User: The target is a bacterial DUF3107 domain-containing protein: MAKETEERERVVLGLKGGGGLPLKLSTADRTRLFDSLEKGDWIDLDDEDGPVRVNCSQVVYVRSESEEHRVGFGLG

The starting design is a 71-residue minibinder: MEKYERIIIVFNDGYAVVERNTETKKAKVEYHGPDGSQFELEIDEEVSPDKDEITEIAEEVVEEELERRRG

Folding the sequences together gives this model.
């Protein structure tokens, strides 16, 4: 039986300065983040490594790294 | 037991790592700029544990330091 705590998914916030900030967020926080991006508001996120506060007007993209590579693995 | 509070704040094309020491109530702000530069600031006054106030102080001190470095 697996523990059904919320799984975190890796995302990368693309910043206006060109940097990327990798975070690991719950599905709920990812949803809230996308909503805040439309509004350009500040949002508080619970990253795996602690709280992160983001000015969404500074974010130019968010790239979610889903587990699309679950079928493939590297060179055997 | 020592305790610290850490918040990462994204602003000004970079981000800041703020670590507040709950014993001394002093905070350190480490700013990471878009060109790969970084600097650390100490806030010599007491810093509130409230996240909104920490965010405002961090933005303020970083912006002031950036202005000093330009002038």
């Amino acid at each position: 039986m697996a523990k059904e705590t919320e799984e975190r998914e890796r995302v990368v916030l693309g910043l206006k300065g060109g940097g990327g900030l990798p975070l690991k967020l719950s599905t709920a926080d990812r949803t809230r983040l996308f909503d805040s991006l439309e509004k350009g508001d500040w949002i508080d996120l619970d990253d795996e490594d602690g709280p992160v506060r983001v000015n969404c007007s500074q974010v130019v993209y968010v790239r979610s790294e889903s587990e699309e590579h679950r079928v493939g693995f590297g060179l055997g | 037991m020592e305790k610290y509070e850490r918040i990462i704040i994204v602003f000004n094309d970079g981000y800041a790592v703020v670590e507040r020491n709950t014993e001394t109530k002093k905070a350190k702000v480490e700013y990471h700029g878009p060109d790969g530069s970084q600097f650390e600031l100490e806030i010599d006054e007491e810093v509130s544990p409230d996240k909104d106030e920490i965010t405002e102080i961090a933005e303020e001190v970083v912006e002031e330091e950036l202005e000093r470095r330009r002038g």

Where do they meet?

Reply: The binder's first strand pairs backbone to backbone with the target around Pro51 and Arg53. The following loop reaches target Gln58, and the binder's helix lies against target Trp42 and Arg53. All structures and binding effects here are model predictions, not experimental findings.

User: Each round alters the best design so far, beginning with this one. What do Arg6Ile, Ile7Met, Phe11Asp and Thr55Leu do?

Reply: Predicted binding is far weaker, so they are dropped. Leucine lacks the hydroxyl with which binder Thr55 can hydrogen-bond to target Arg53, and aspartate replaces a hydrophobic ring on the pairing strand with a charge. Either could hurt, but the variant has no reliable placement to inspect.

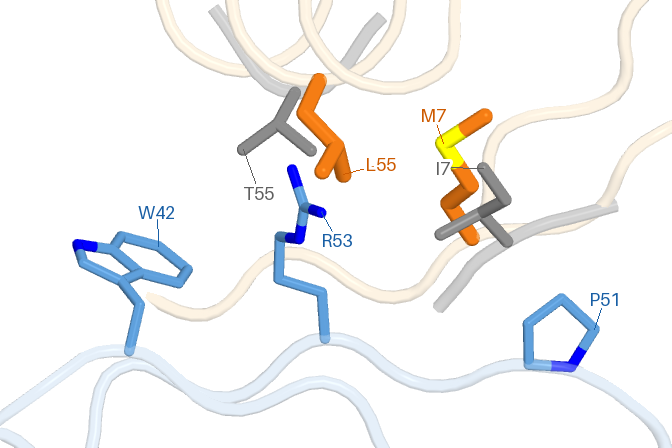
Ile7Met and Thr55Leu overlaid on the earlier pose near target Trp42, Pro51 and Arg53, with old side chains gray, new ones orange and target residues blue. Dashes in these pictures mark polar contacts in a single prediction; some don't hold up in repeat predictions, and the text doesn't count them.

User: What about Ile9Val, Val10Ile and Asp13Asn?

Reply: This variant ranks worse and is set aside. Binder Ile9 rests on target Trp42, and binder Val10 against target Leu15 and Val54. Shortening one and lengthening the other may spoil a close fit, while the loop also loses a charge. The new binding geometry is uncertain.

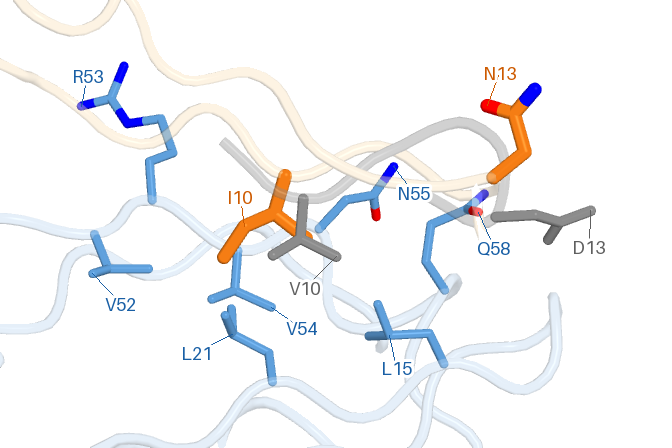
Val10Ile and Asp13Asn overlaid on the earlier pose near target Leu15, Val54 and Gln58.

User: And Ile8Asp, Asp13Tyr and Pro34Gln?

Reply: Predicted binding is about the same, and the starting design stays. Binder Asp8 still touches target Val52 and pairs with Arg53, but loses the backbone hydrogen bond to Pro51. Binder Tyr13 adds contact with target Lys16, and Gln34 meets target Gly17 as proline does. Gain and loss may cancel.

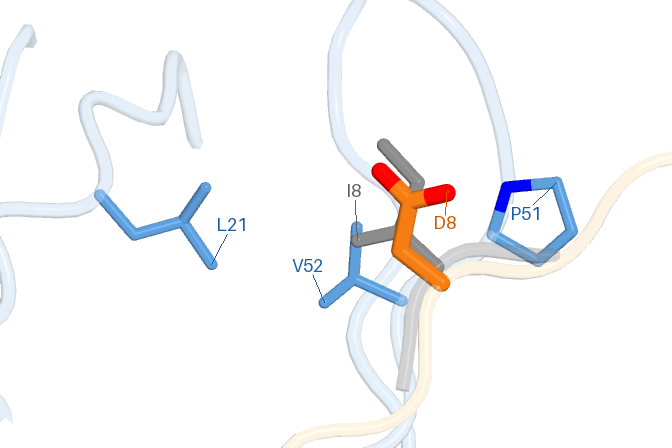
Ile8Asp beside target Leu21, Pro51 and Val52.

User: How do Ile8Tyr, Val10Trp, Asn12Ser and Asp52Val fare?

Reply: They are predicted to bind far worse and are discarded. No dependable pose emerges. Large rings at binder positions 8 and 10 could crowd the strand pairing, and valine cannot make the salt bridge from binder Asp52 to target Arg53.

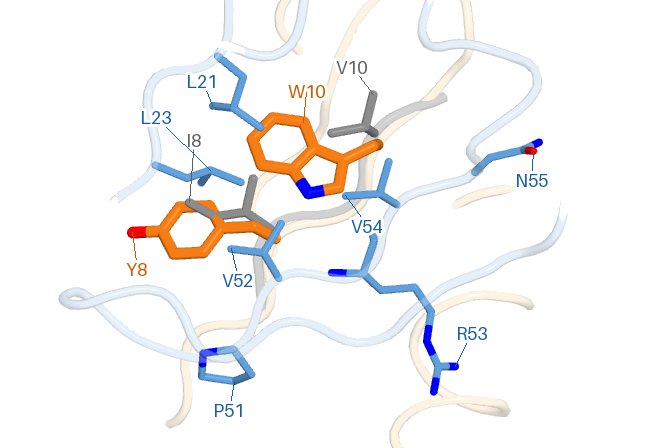
Val10Trp and Ile8Tyr overlaid on the earlier pose near target Leu21, Val52 and Val54.

User: What happens with Arg6Glu, Ile8Met, Asp52Gln and Glu59Lys?

Reply: The design ranks far worse, so none is kept. Binder Arg6 hydrogen-bonds to the backbone of target Asp49, where a glutamate might be repelled. Glutamine removes the charge facing target Arg53, and lysine reverses the one beside target Trp42. These are only inferences, since the complex is unresolved.

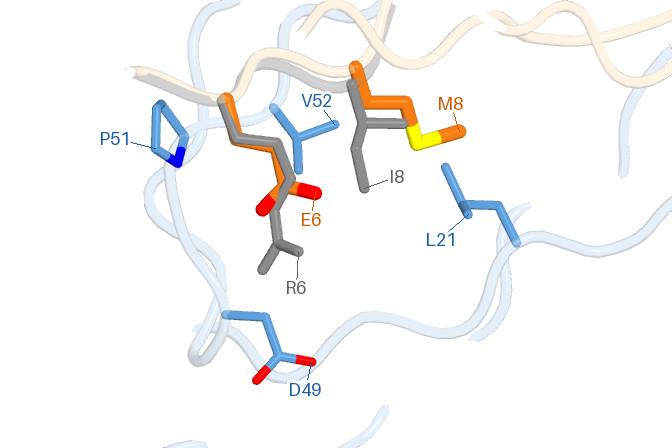
Ile8Met and Arg6Glu overlaid on the earlier pose near target Leu21, Asp49, Pro51 and Val52.

User: What about Arg6His, Ile7Phe, Ile8Phe and Lys51Ile?

Reply: Predicted binding is much weaker, and the set is dropped. Three consecutive residues on the pairing strand become rings, and the helix loses the lysine lying against target Pro51. Strand-friendly isoleucines giving way to bulkier groups may disturb the pairing, but without a trustworthy pose the cause stays open.

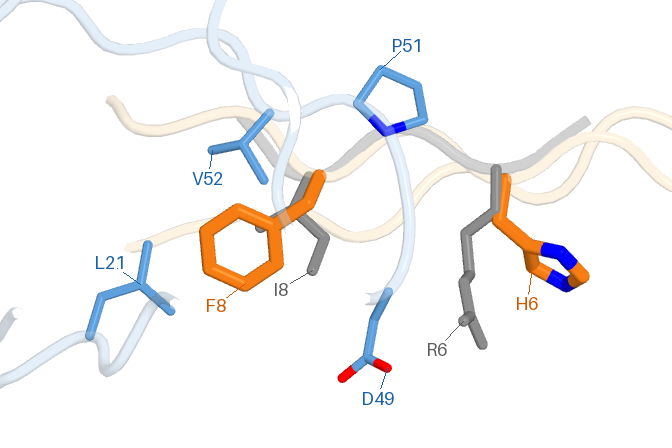
Ile8Phe and Arg6His overlaid on the earlier pose near target Leu21, Asp49, Pro51 and Val52.

User: And Asp52Pro with Thr55Arg?

Reply: That pair ranks far worse and is not kept. Both original helix residues engage target Arg53. Proline removes the salt bridge and can strain a helix, while arginine brings like charges together. This could explain why the model cannot settle on a complex.

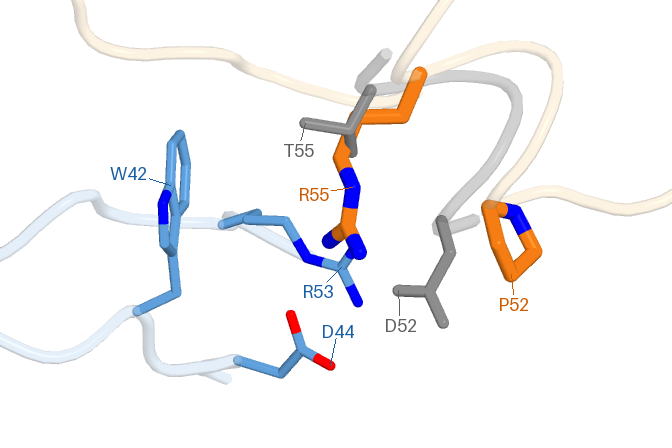
Thr55Arg and Asp52Pro overlaid on the earlier pose near target Trp42, Asp44 and Arg53.

User: What do Arg6Glu, Lys51Arg and Thr55Asp give?

Reply: They give far weaker predicted binding, leaving the starting design in place. Aspartate might seem suited to target Arg53, but it lacks threonine's methyl group for target Trp42 and brings negative charge near target Asp44. Binder Glu6 may again repel target Asp49. The placement is too uncertain to tell.

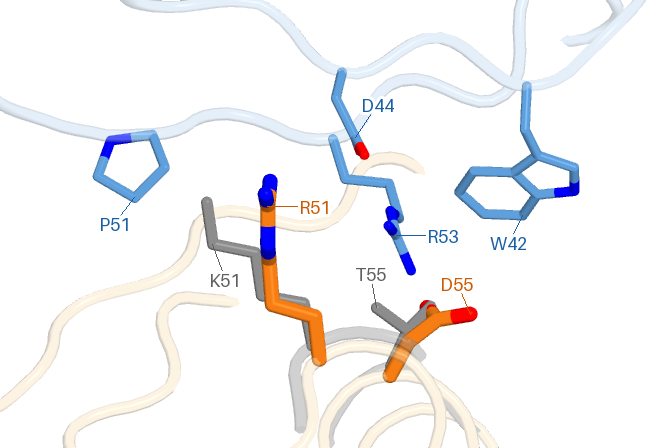
Lys51Arg and Thr55Asp overlaid on the earlier pose near target Trp42, Asp44, Pro51 and Arg53.

User: How about Ile7Thr, Ile8Met, Ile9Ala and Asp52Glu?

Reply: The variant is predicted to bind much worse and is discarded. It has no credible pose. Losing three isoleucines may destabilize the pairing strand, alanine offers target Trp42 little surface, and glutamate shifts the charge facing target Arg53.

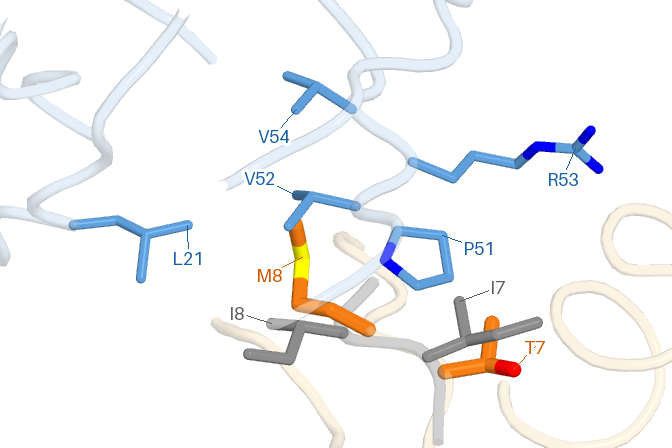
Ile8Met and Ile7Thr overlaid on the earlier pose near target Leu21, Pro51, Val52 and Arg53.

User: And Asp13Glu with Lys51Arg?

Reply: Predicted binding is far stronger, making this the best design so far. Binder Glu13 keeps the hydrogen bond with target Gln58, lies against Lys16 and adds a backbone hydrogen bond with Gly17. A longer acidic side chain plausibly suits that lysine. Binder Arg51 stays on target Pro51 but loses the hydrogen bond to Arg53, and binder Tyr15 now meets target Leu21. The loop looks the likelier source of the gain, though neither substitution is tested alone.

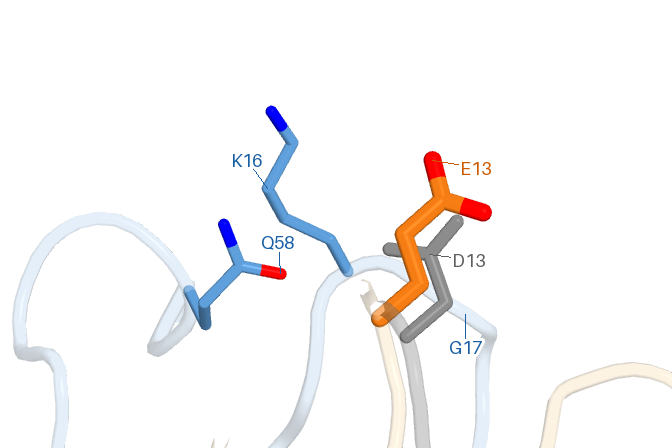
Asp13Glu beside target Lys16, Gly17 and Gln58.

User: What do Val10Leu, Asn12Arg and Glu59Ile do to that design?

Reply: It ranks far worse with them, so they are dropped. Binder Val10 now pairs with the backbone of target Arg53 and Asn55, and leucine may fit less well against Leu15 and Val54. Binder Asn12 only grazes target Gln58, while Glu59 rests on target Trp42. What replaces these contacts cannot be modelled reliably.

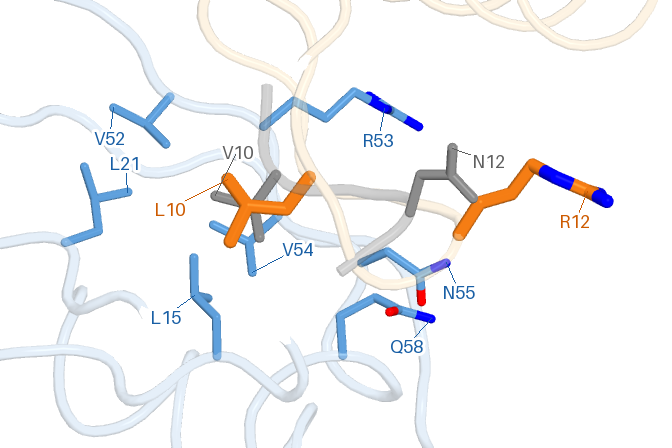
Val10Leu and Asn12Arg near target Leu15, Val54, Asn55 and Gln58.

User: What about Ile7Tyr, Ile8Thr, Ser37Val and Arg51Ile?

Reply: These are predicted to bind better, and all carry forward. Binder Tyr7 keeps the contact with target Pro51, where a ring can stack. Binder Thr8, branched like isoleucine but smaller, preserves the strand pairing and touches target Leu21 as well as Val52. Binder position 51 shifts from target Pro51 to Arg53, probably using its nonpolar stem, while Val37 makes no lasting contact. Binder Tyr15 gains target Leu15, but Ile9 and Thr55 loosen from target Trp42. The credit belongs to the set.

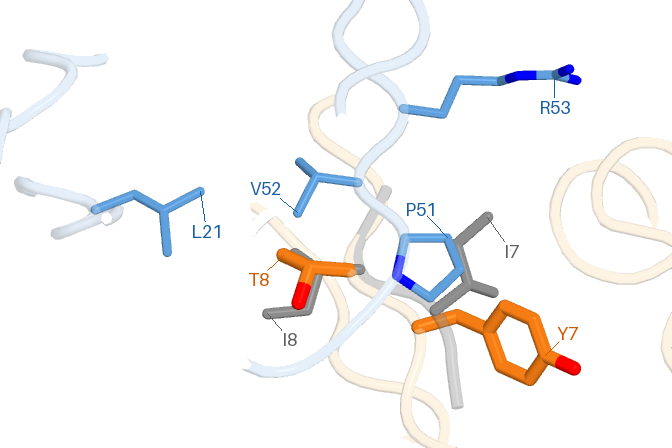
Ile8Thr and Ile7Tyr beside target Leu21, Pro51, Val52 and Arg53.

User: And Glu5Asp, Asp50Ser and Gly71Gln?

Reply: The result ranks better and becomes the best design so far. These positions, in the binder's first strand, a loop and the C-terminus, have no steady contact with the target before or after, so contacts do not explain the gain.

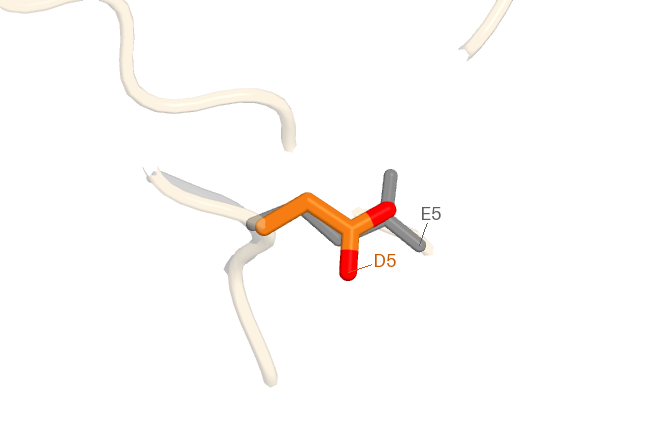
Glu5Asp, with no target residue close enough to draw.

User: How do Ile9Thr, Val10Phe, Phe11Val and Asp52Glu fare?

Reply: Predicted binding is far weaker, and they are not kept. Binder Phe10 touches more of the target, adding Leu21, Trp42 and Gln58 among others, but loses the backbone hydrogen bond to Asn55. Binder Glu13 loses its hold on target Lys16, Gly17 and Gln58, and binder Glu52 only brushes target Arg53, without a salt bridge. Binder Thr9 stays marginal and Val11 loses touch. The ring may wedge the loop away, so more contact at one position need not help.

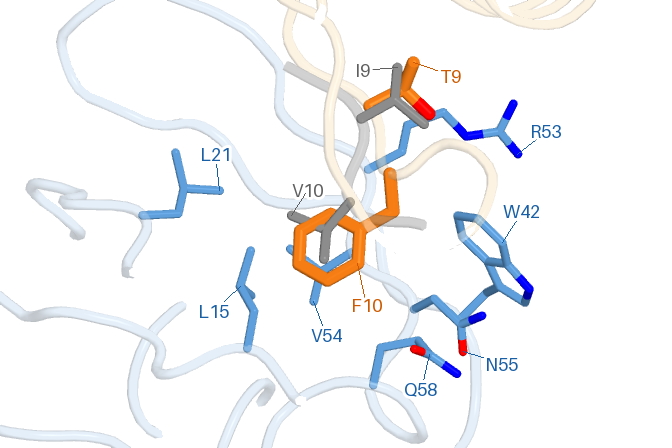
Val10Phe and Ile9Thr near target Leu15, Leu21, Trp42, Val54 and Asn55.

User: What about His32Asn and Ser48Pro?

Reply: Predicted binding is essentially unchanged, so neither carries forward from this round. Both positions, in the binder's third strand and a loop, lack steady target contact either way.

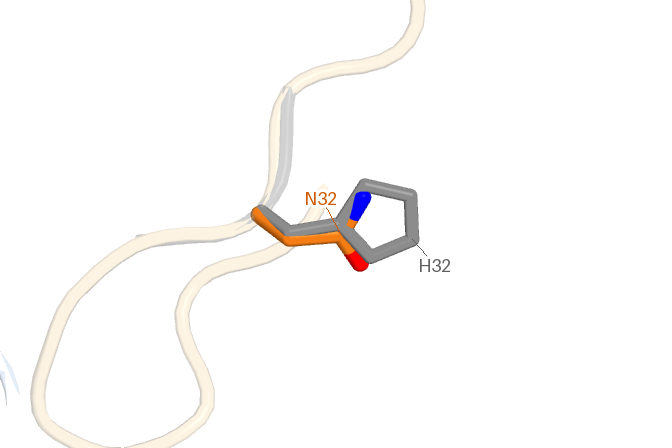
His32Asn, with no target residue near enough to show.

User: And Met1Gly, Glu2Pro, Glu30Thr and His32Asn?

Reply: This set is predicted to bind better and is kept. The binder's N-terminus and these third-strand positions engage the target neither before nor after, leaving the gain unexplained by contacts. Threonine favors strands, so an effect on the binder's own fold is possible.

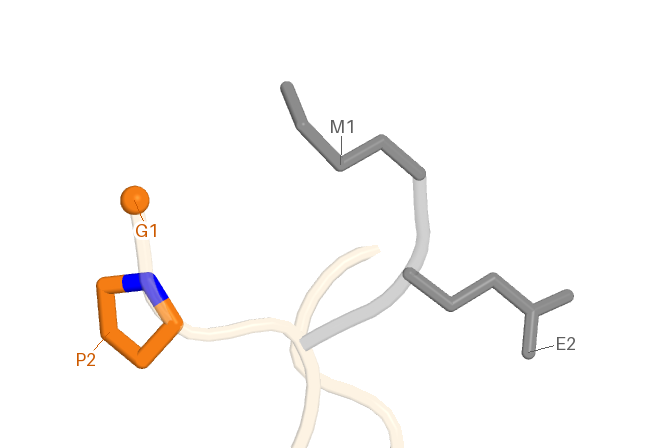
Met1Gly and Glu2Pro, with the old binder overlaid on the new pose and no target residue in range.

User: What do Arg6Asn, Ile9Thr, Glu13Asp and Asp52Asn do?

Reply: The variant ranks far worse and is dropped. Binder Asp13 retains the hydrogen bonds with target Gly17 and Gln58 but no longer lies against Lys16. Binder Asn52 makes a neutral hydrogen bond to target Arg53 in place of the salt bridge. Binder positions 6 and 9 remain peripheral, and Ile51 gains target Pro51. Weakened pairing with the target's positive residues is the likeliest explanation.

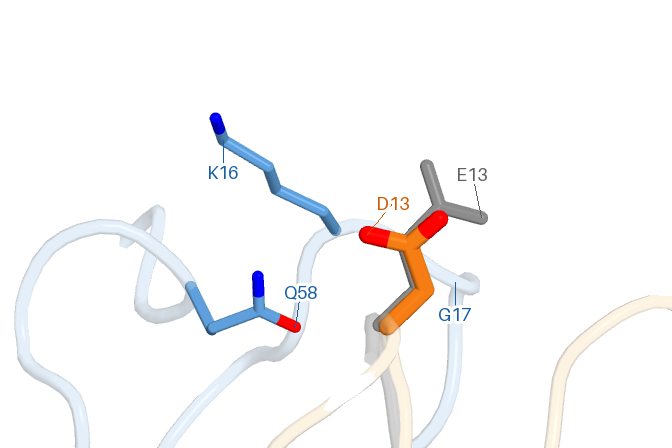
Glu13Asp beside target Lys16, Gly17 and Gln58.

User: Which design is best overall?

Reply: The one from round sixteen, which combines the substitutions from rounds ten, twelve, thirteen and sixteen. It ranks far better than the start and has a confidently predicted interface: GPKYDRYTIVFNEGYAVVERNTETKKAKVTYNGPDGVQFELEIDEEVSPSIDEITEIAEEVVEEELERRRQ

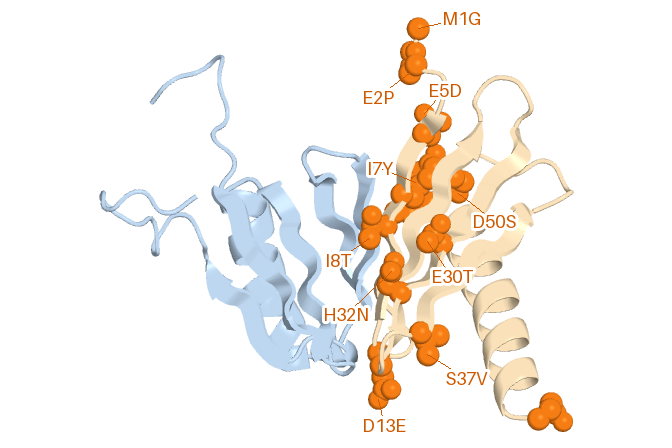
The final complex, with the target pale blue, the binder pale orange and side chains that differ from the start as orange spheres.

User: What does this target want from a binder?

Reply: The predictions favor a strand that pairs with the backbone of target Pro51, Arg53 and Asn55, carrying compact, branched side chains: Thr8 against target Leu21 and Val52, and Val10 against target Leu15 and Val54. Aromatic residues fit alongside, with binder Tyr7 on target Pro51 and binder Tyr15 on target Leu21. In the loop they favor Glu13, long and acidic beside target Lys16, while binder Pro34 sits against target Gly17.

On the helix they favor the short, negative Asp52 for a salt bridge to target Arg53, with nonpolar Ile51 beside it. Binder Thr55 touches both Arg53 and Trp42 of the target in the final model, and binder Glu59 also covers Trp42.

They disfavor rings at binder position 8, anything larger than valine at 10, and replacing Asp52 or Thr55, even with a glutamate that keeps the charge at 52. Every set that changes binder Arg6 or Ile9 also ranks worse. Since substitutions always come in groups, these are patterns across rounds rather than isolated effects.